# Antibody Fv variants against the ferredoxin-thioredoxin reductase catalytic chain

The target was the catalytic chain of ferredoxin-thioredoxin reductase: MKKQNLVSFPENLEAMRKFSETYAKRTGTFFCIDSSVTAVVIEGLARHKDQYGAPLCPCRHYEDKKAEISATYWNCPCVPMRERRECHCMLFLTPDNEFASDLQEIDKTTLTEQIS

The starting Fv, numbered sequentially along each chain, was: VH: QVQLVESGGGVVRPGRSLRLSCAASGFTDTDPRDNWVRQAPGKGLEWVAYIRPSPNLIYYRDSVKGRFTISRDDSKNTLYLQMNSLRTEDTAVYYCARWNHLYSKSLGKLVRSAVWGLGTTVTVSS VL: DIVMTQSPLSLSVTPGEPASISCRSSQSVLFANKFNFLDWYLQKPGHSPQLLIYLASNRASGVPDRFSGSGSGTEYTLKISRVEAEDVGVYYCMQSLQFPRTFGQGTKLEIK

Backbone model:
């Protein structure tokens, strides 16, 4: 018999999944060959969007997240990504990066399994 | 188990052409990242060209751009290097190499595999 | 182009003694403040190169634990804790952060 546990997924999980697919396709970038990296980053973006209203990069420490969100620099897609195609979370990788997969789509089942 | 075997080397005069082949066997990877690397007699290793078929991405070192063409025939599992307008400085042993990263669930990290062929010799002399 | 500079270019070591080879890059090969795109290869006499260390510090499959790699950014080191006769050959570092991929000049290791 399955144990009844509730996993609280972020409300914005699907929105961040769709955003990531759209942005990867638009920019010619690809997800990491380690799909657990992709999943953790999308979860982090979604939780920041739920809590603070913006998809602040989840891969950095911030003294004041509200101030960083107002500054916009680290809101995904962050300035380093937009200007240099450099994603510190390894969510969006250029195809010459040794860790870039050939994927620009994120399977919903795989995503929910890897953040459970 | 996995293997890369080069062929097509030889002795040619400057300005001539050669086509190198690299036959791949035993690989299960669906996203190969293939390279040609050369080594002039008594010298170090020099990267020459790279191909990734999906997405299609090709790079060359500057000294061979416009003269060399890397390609793949996926139905034959074979990598090629077409070398035109050969110069004496192209004299080298040419290796094909397949360099991959794979995620290992058992190790919980990315693992690199780097397979090299045995090399084929190209000599360009008058 | 990222220039890779190895030191020393030649090394003569008594069996059982340690050896150390350094590799310096003309610009950082650290990606995302996390991954150093720096590999080490060994080319034994008469053979094609073989991977020893990847991402600066990870031993490739089948590589003895007497080999270790360290470093970050622009400076990297390969260490052999106790040199054996089978370790003879030329050691190369290579960066894989950007194209063209570039190798160091090589370090020839010999036994005294």
């Amino acid at each position: 018999m399955k144990k009844q546990n509730l996993v609280s997924f972020p409300e914005n999980l699907e929105a961040m999944r769709k955003f990531s697919e759209t942005y990867a396709k638009r920019t010619g970038t690809f997800f990491c060959i380690d799909s657990s990296v992709t999943a953790v980053v999308i979860e982090g973006l979604a939780r920041h969007k739920d809590q603070y209203g913006a998809p602040l990069c989840p891969c950095r420490h911030y003294e004041d997240k509200k101030a960083e969100i107002s500054a916009t620099y680290w809101n995904c897609p962050c300035v380093p990504m937009r200007e240099r195609r450099e994603c510190h979370c390894m969510l969006f990788l250029t195809p010459d990066n040794e860790f870039a997969s050939d994927l620009q789509e994120i399977d919903k089942t795989t995503l929910t399994e890897q953040i459970s | 188990q996995v293997q890369l075997v080069e062929s097509g080397g030889g002795v040619v005069r400057p300005g001539r052409s050669l086509r190198l082949s690299c036959a791949a066997s035993g690989f299960t990877d669906t996203d190969p990242r293939d390279n040609w690397v050369r080594q002039a007699p008594g010298k170090g290793l020099e990267w020459v060209a790279y191909i990734r078929p999906s997405p299609n991405l090709i790079y060359y070192r500057d000294s061979v751009k416009g003269r060399f063409t890397i390609s793949r025939d996926d139905s034959k599992n074979t990598l090629y290097l077409q070398m035109n307008s050969l110069r004496t400085e192209d004299t080298a042993v040419y290796y094909c190499a397949r360099w991959n990263h794979l995620y290992s669930k058992s190790l919980g990290k990315l693992v690199r595999s780097a397979v090299w062929g045995l090399g084929t010799t190209v000599t360009v002399s008058s | 182009d990222i220039v890779m500079t190895q030191s020393p270019l030649s090394l003569s070591v008594t069996p059982g003694e340690p050896a150390s080879i350094s590799c310096r890059s003309s610009q950082s090969v650290l990606f995302a403040n996390k991954f150093n795109f720096l590999d080490w290869y060994l080319q034994k006499p008469g053979h094609s190169p073989q991977l020893l260390i990847y991402l600066a510090s990870n031993r490739a499959s089948g590589v003895p634990d007497r080999f270790s790699g360290s470093g970050s950014g622009t400076e990297y080191t390969l260490k052999i804790s106790r040199v054996e006769a089978e370790d003879v050959g030329v050691y190369y570092c290579m960066q894989s952060l950007q194209f063209p991929r570039t190798f160091g000049q090589g370090t020839k290791l010999e036994i005294k």

All structures, and all judgments of whether binding rose, fell or held, were computed rather than measured.

## 1. VL F35S

VL F35S was predicted to reduce binding sharply relative to the starting design. In CDR-L1, F35 had rested against target M90 and F99, and with serine the complex could not be modelled reliably. A small polar side chain probably could not cover these hydrophobic residues as the ring had.

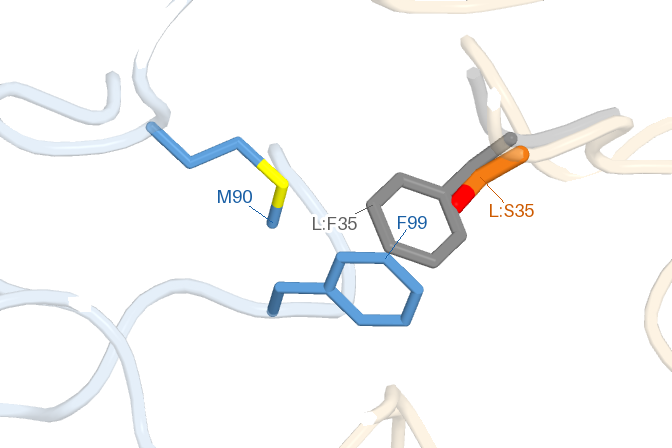
VL F35S overlaid on the earlier pose, with the old side chain gray, the new one orange, and target M90 and F99 blue. Here and below, any dashes link polar atoms that lie close in one sampled model; only those that persist from model to model count as bonds in the text.

## 2. VL F37W

On this prediction, VL F37W would make binding much weaker. This CDR-L1 phenylalanine had contacted target N97 and F99, whereas the variant found no dependable binding position. Tryptophan is also aromatic, so its extra bulk was the likelier problem.

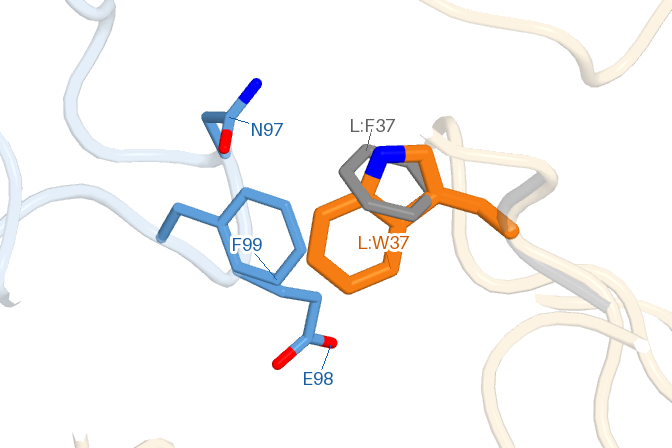
VL F37W overlaid on the earlier pose, beside target N97, E98 and F99.

## 3. VH R33V

With VH R33V applied, contact with the target was expected to weaken greatly. R33 in CDR-H1 had hydrogen-bonded to the backbone of target A100. Valine is short and has no side-chain donor, which may explain why no convincing complex emerged.

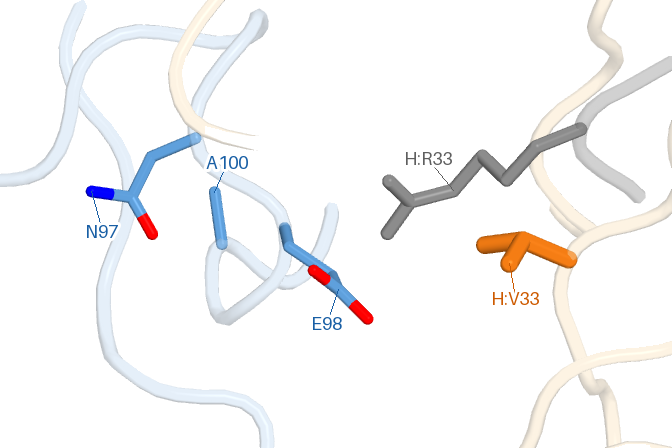
VH R33V with target N97, E98 and A100.

## 4. VH R52Y

The predicted affinity of VH R52Y trailed far behind that of the running best. From CDR-H2, R52 had hydrogen-bonded to the backbone of target P95, A100 and S101. Loops often leave carbonyls exposed, and arginine can engage several at once. A tyrosine hydroxyl presumably could not do the same, and the variant's placement was uncertain.

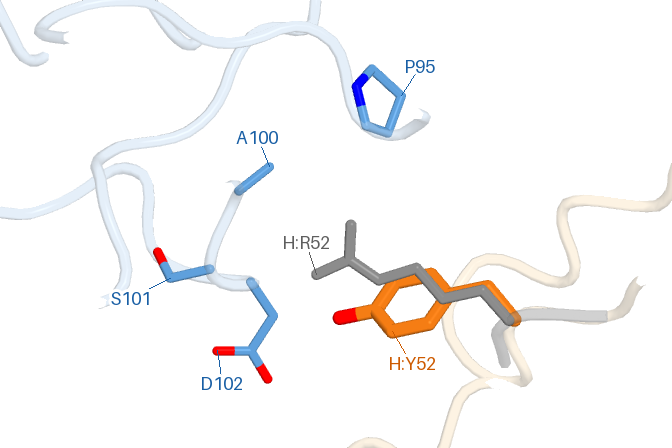
VH R52Y overlaid on the earlier pose, with target P95, A100, S101 and D102.

## 5. VH R52E

The computed effect of VH R52E was a large loss of binding. No reliable structure replaced the one in which arginine had held the target backbone. Glutamate cannot ordinarily donate hydrogen bonds to carbonyls, and it may also have been repelled by target D102. Since neutral tyrosine had fared badly too, losing arginine's donors seemed the common cause.

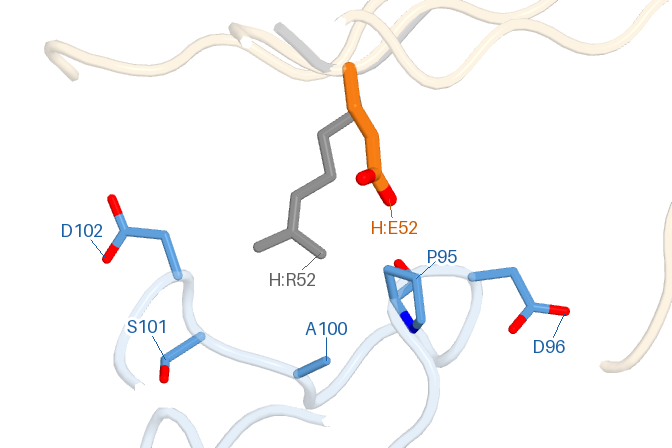
VH R52E overlaid on the earlier pose, among target P95, D96, A100, S101 and D102.

## 6. VH R52E + VH Y59F

According to the model, VH R52E + VH Y59F would make binding far weaker. Besides removing the arginine's backbone bonds, this pair took the hydroxyl from CDR-H2 Y59, which had only grazed target D96. The complex again could not be placed with confidence. VH R52E had been highly damaging alone, so the effect of VH Y59F remained unknown.

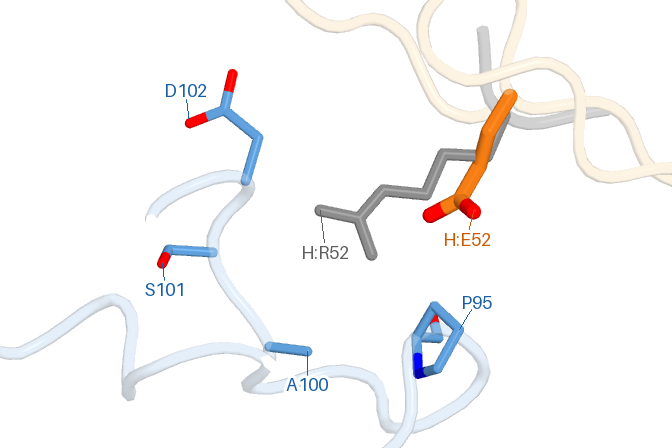
VH R52E from the paired variant, overlaid on the earlier pose with target P95, A100, S101 and D102.

## 7. VH S54V

When VH S54V was applied, contact with the target was predicted to strengthen. Serine and valine at this CDR-H2 position both made only marginal contact with target D102, and the gains lay elsewhere. VH R33 added a hydrogen bond to the backbone of target N97 and packing against target E98, while VL F31 reached target M90. The branched valine may have steadied its loop, although its own contacts did not explain the result. This variant became the running best.

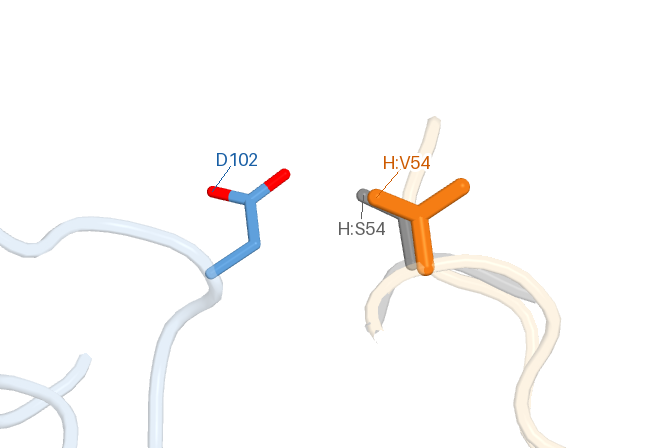
VH S54V beside target D102.

## 8. VH L110I

The modelled affinity conferred by VH L110I exceeded that of the running best. In that design, L110 of CDR-H3 lay against target I33 and F99. Isoleucine kept both and regained a contact with target D34 seen in the starting design. Branching nearer the backbone apparently gave a better fit to this largely hydrophobic patch. The substitution was carried forward with VH S54V.

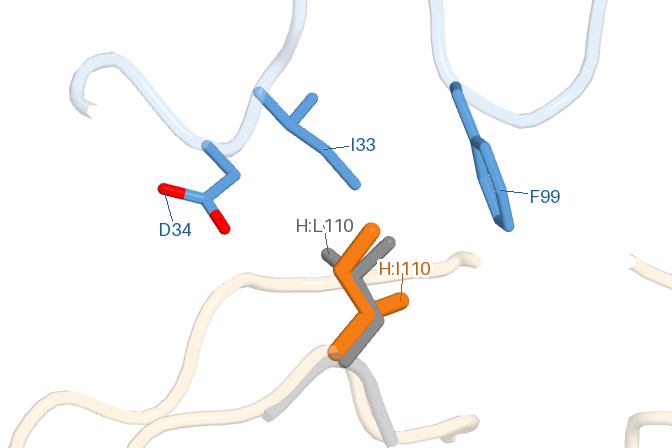
VH L110I with target I33, D34 and F99.

## 9. VH R33Y

Relative to the running best, VH R33Y cut predicted binding severely. By now R33 was hydrogen-bonded to the backbone of target N97 and A100 and lay against target E98. Tyrosine, like valine earlier, gave no trustworthy complex. This suggested that the position needed arginine's reach and donors, and that bulk was not enough.

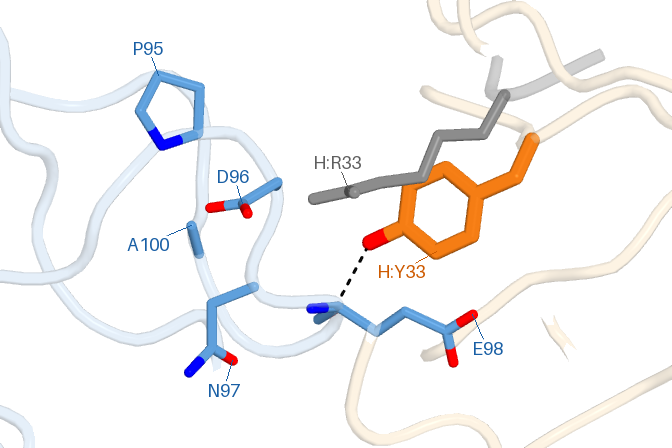
VH R33Y among target P95, D96, N97, E98 and A100.

## 10. VL F37M

On this prediction, VL F37M would leave binding about the same. The phenylalanine contacted target E98 and F99 in the running best, and methionine did likewise. Taken with the tryptophan result, this implied a site that accepted a hydrophobic side chain of similar size, aromatic or not. The substitution was not kept.

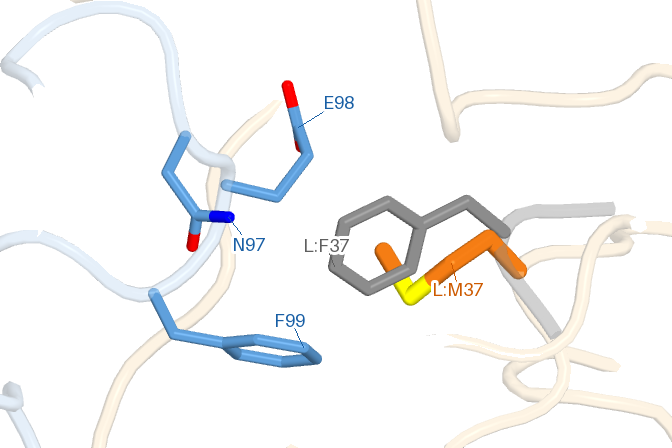
VL F37M with target N97, E98 and F99.

## 11. VH D31Y

With VH D31Y in place, binding was expected to weaken. D31 in CDR-H1 had sat near the like charge of target D102, and tyrosine replaced that pairing with packing against target S101 and D102. However, VH R33 lost its bond to the target N97 backbone and its contact with target E98. VH R52 gained packing against target P95 but lost its bond to the target A100 backbone. Disturbing these arginines seemed to cost more than the local change gained, and aspartate stayed.

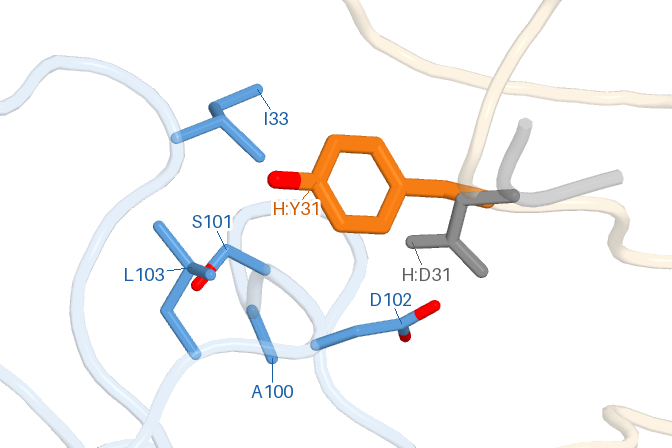
VH D31Y with target I33, A100, S101, D102 and L103.

## 12. VH I110R

The computed affinity of VH I110R fell far below that of the running best. Isoleucine had fitted against target I33, D34 and F99, while arginine left the binding arrangement unresolved. Despite the nearby aspartate, a long charged side chain was probably ill suited to a patch that had accommodated leucine and isoleucine.

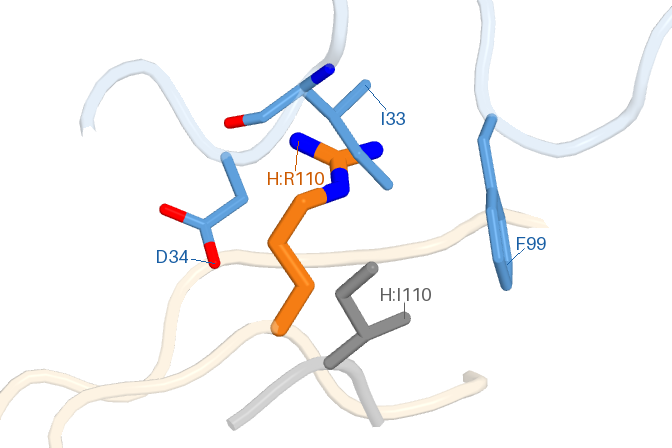
VH I110R overlaid on the earlier pose, beside target I33, D34 and F99.

## 13. VH P55V + VH N100Q

Together, VH P55V + VH N100Q improved predicted binding over the running best. In CDR-H2, V55 kept proline's contacts with target F30 and P95, and neighbouring VH V54 now settled against target D102. Neither asparagine nor glutamine at CDR-H3 position 100 touched the target consistently. Removing proline may have let CDR-H2 adjust, but neither substitution was tried alone, so neither could be credited. Both were carried forward.

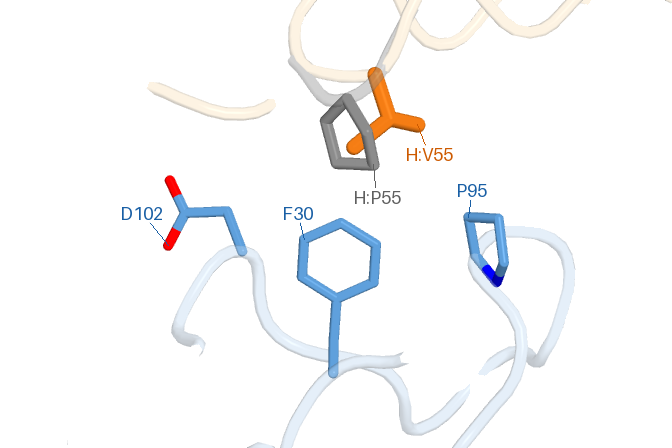
VH P55V with target F30, P95 and D102.

## 14. VH Y59K

By the calculation, VH Y59K would make essentially no difference to binding. Y59 had come to rest against target D96, and lysine made no lasting target contact despite its complementary charge. The tyrosine contact therefore appeared to contribute little. The running best was unchanged.

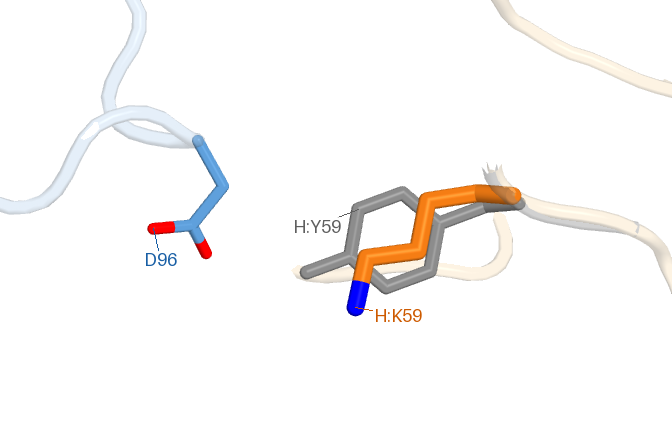
VH Y59K beside target D96.

## 15. VL F31V

When VL F31V was applied, the hold on the target was predicted to weaken. This CDR-L1 ring had spanned target M90, L93, N97 and F99, and valine maintained none of those contacts. Although hydrophobic, it was probably too short to reach the surface, and phenylalanine was retained.

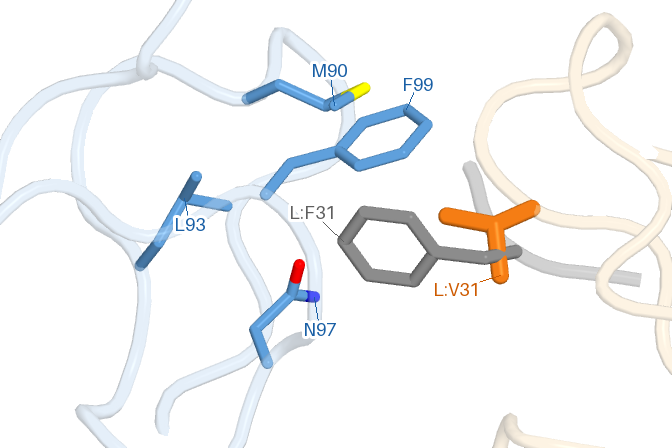
VL F31V with target M90, L93, N97 and F99.

## 16. VH R52W + VL R101N

The affinity predicted for VH R52W + VL R101N trailed that of the running best by a wide margin. VH R52 had bonded to the backbone of target P95, A100 and S101, and VL R101 in CDR-L3 had formed a salt bridge with target E98. Without them, no credible complex was obtained. Earlier variants suggested that losing VH R52 could suffice, so the cost of VL R101N could not be separated.

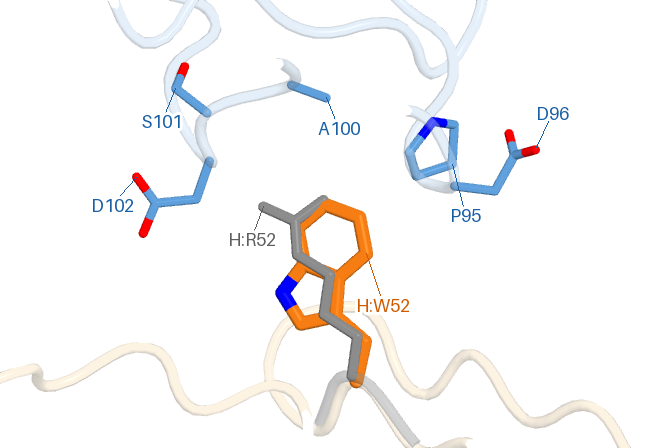
VH R52W overlaid on the earlier pose, with target P95, D96, A100, S101 and D102.

## The resulting design and the target's preferences

The best design overall carried VH S54V + VH P55V + VH N100Q + VH L110I. Its predicted binding was far better than that of the start, and its interface was modelled with confidence.

Its sequence was: VH: QVQLVESGGGVVRPGRSLRLSCAASGFTDTDPRDNWVRQAPGKGLEWVAYIRPVVNLIYYRDSVKGRFTISRDDSKNTLYLQMNSLRTEDTAVYYCARWQHLYSKSLGKIVRSAVWGLGTTVTVSS VL: DIVMTQSPLSLSVTPGEPASISCRSSQSVLFANKFNFLDWYLQKPGHSPQLLIYLASNRASGVPDRFSGSGSGTEYTLKISRVEAEDVGVYYCMQSLQFPRTFGQGTKLEIK

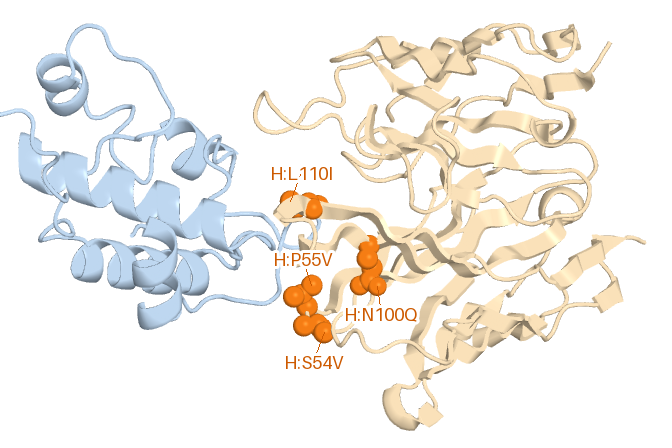
The whole final complex, with the target pale blue, the binder pale orange, and side chains differing from the start as orange spheres.

The predictions favored arginines at VH 33 and VH 52, donating hydrogen bonds to the backbone of the target loop from P95 to S101. Around target M90 and F99 they favored phenylalanines at VL 31 and VL 35, with phenylalanine or methionine at VL 37. Target E98 formed salt bridges with VH R112 and VL R101, though neither was tested alone. Branched hydrophobic residues were preferred at VH 110 (isoleucine) and VH 54 (valine), while VH V55 and VH Q100 were supported only as a pair.

The changes to avoid, on these predictions, were replacing either backbone-binding arginine, shrinking VL F31 or VL F35, enlarging VL F37 to tryptophan, and putting arginine at VH 110. Tyrosine at VH 31 was also disfavored, as its added packing came with the loss of hydrogen bonds to the target backbone.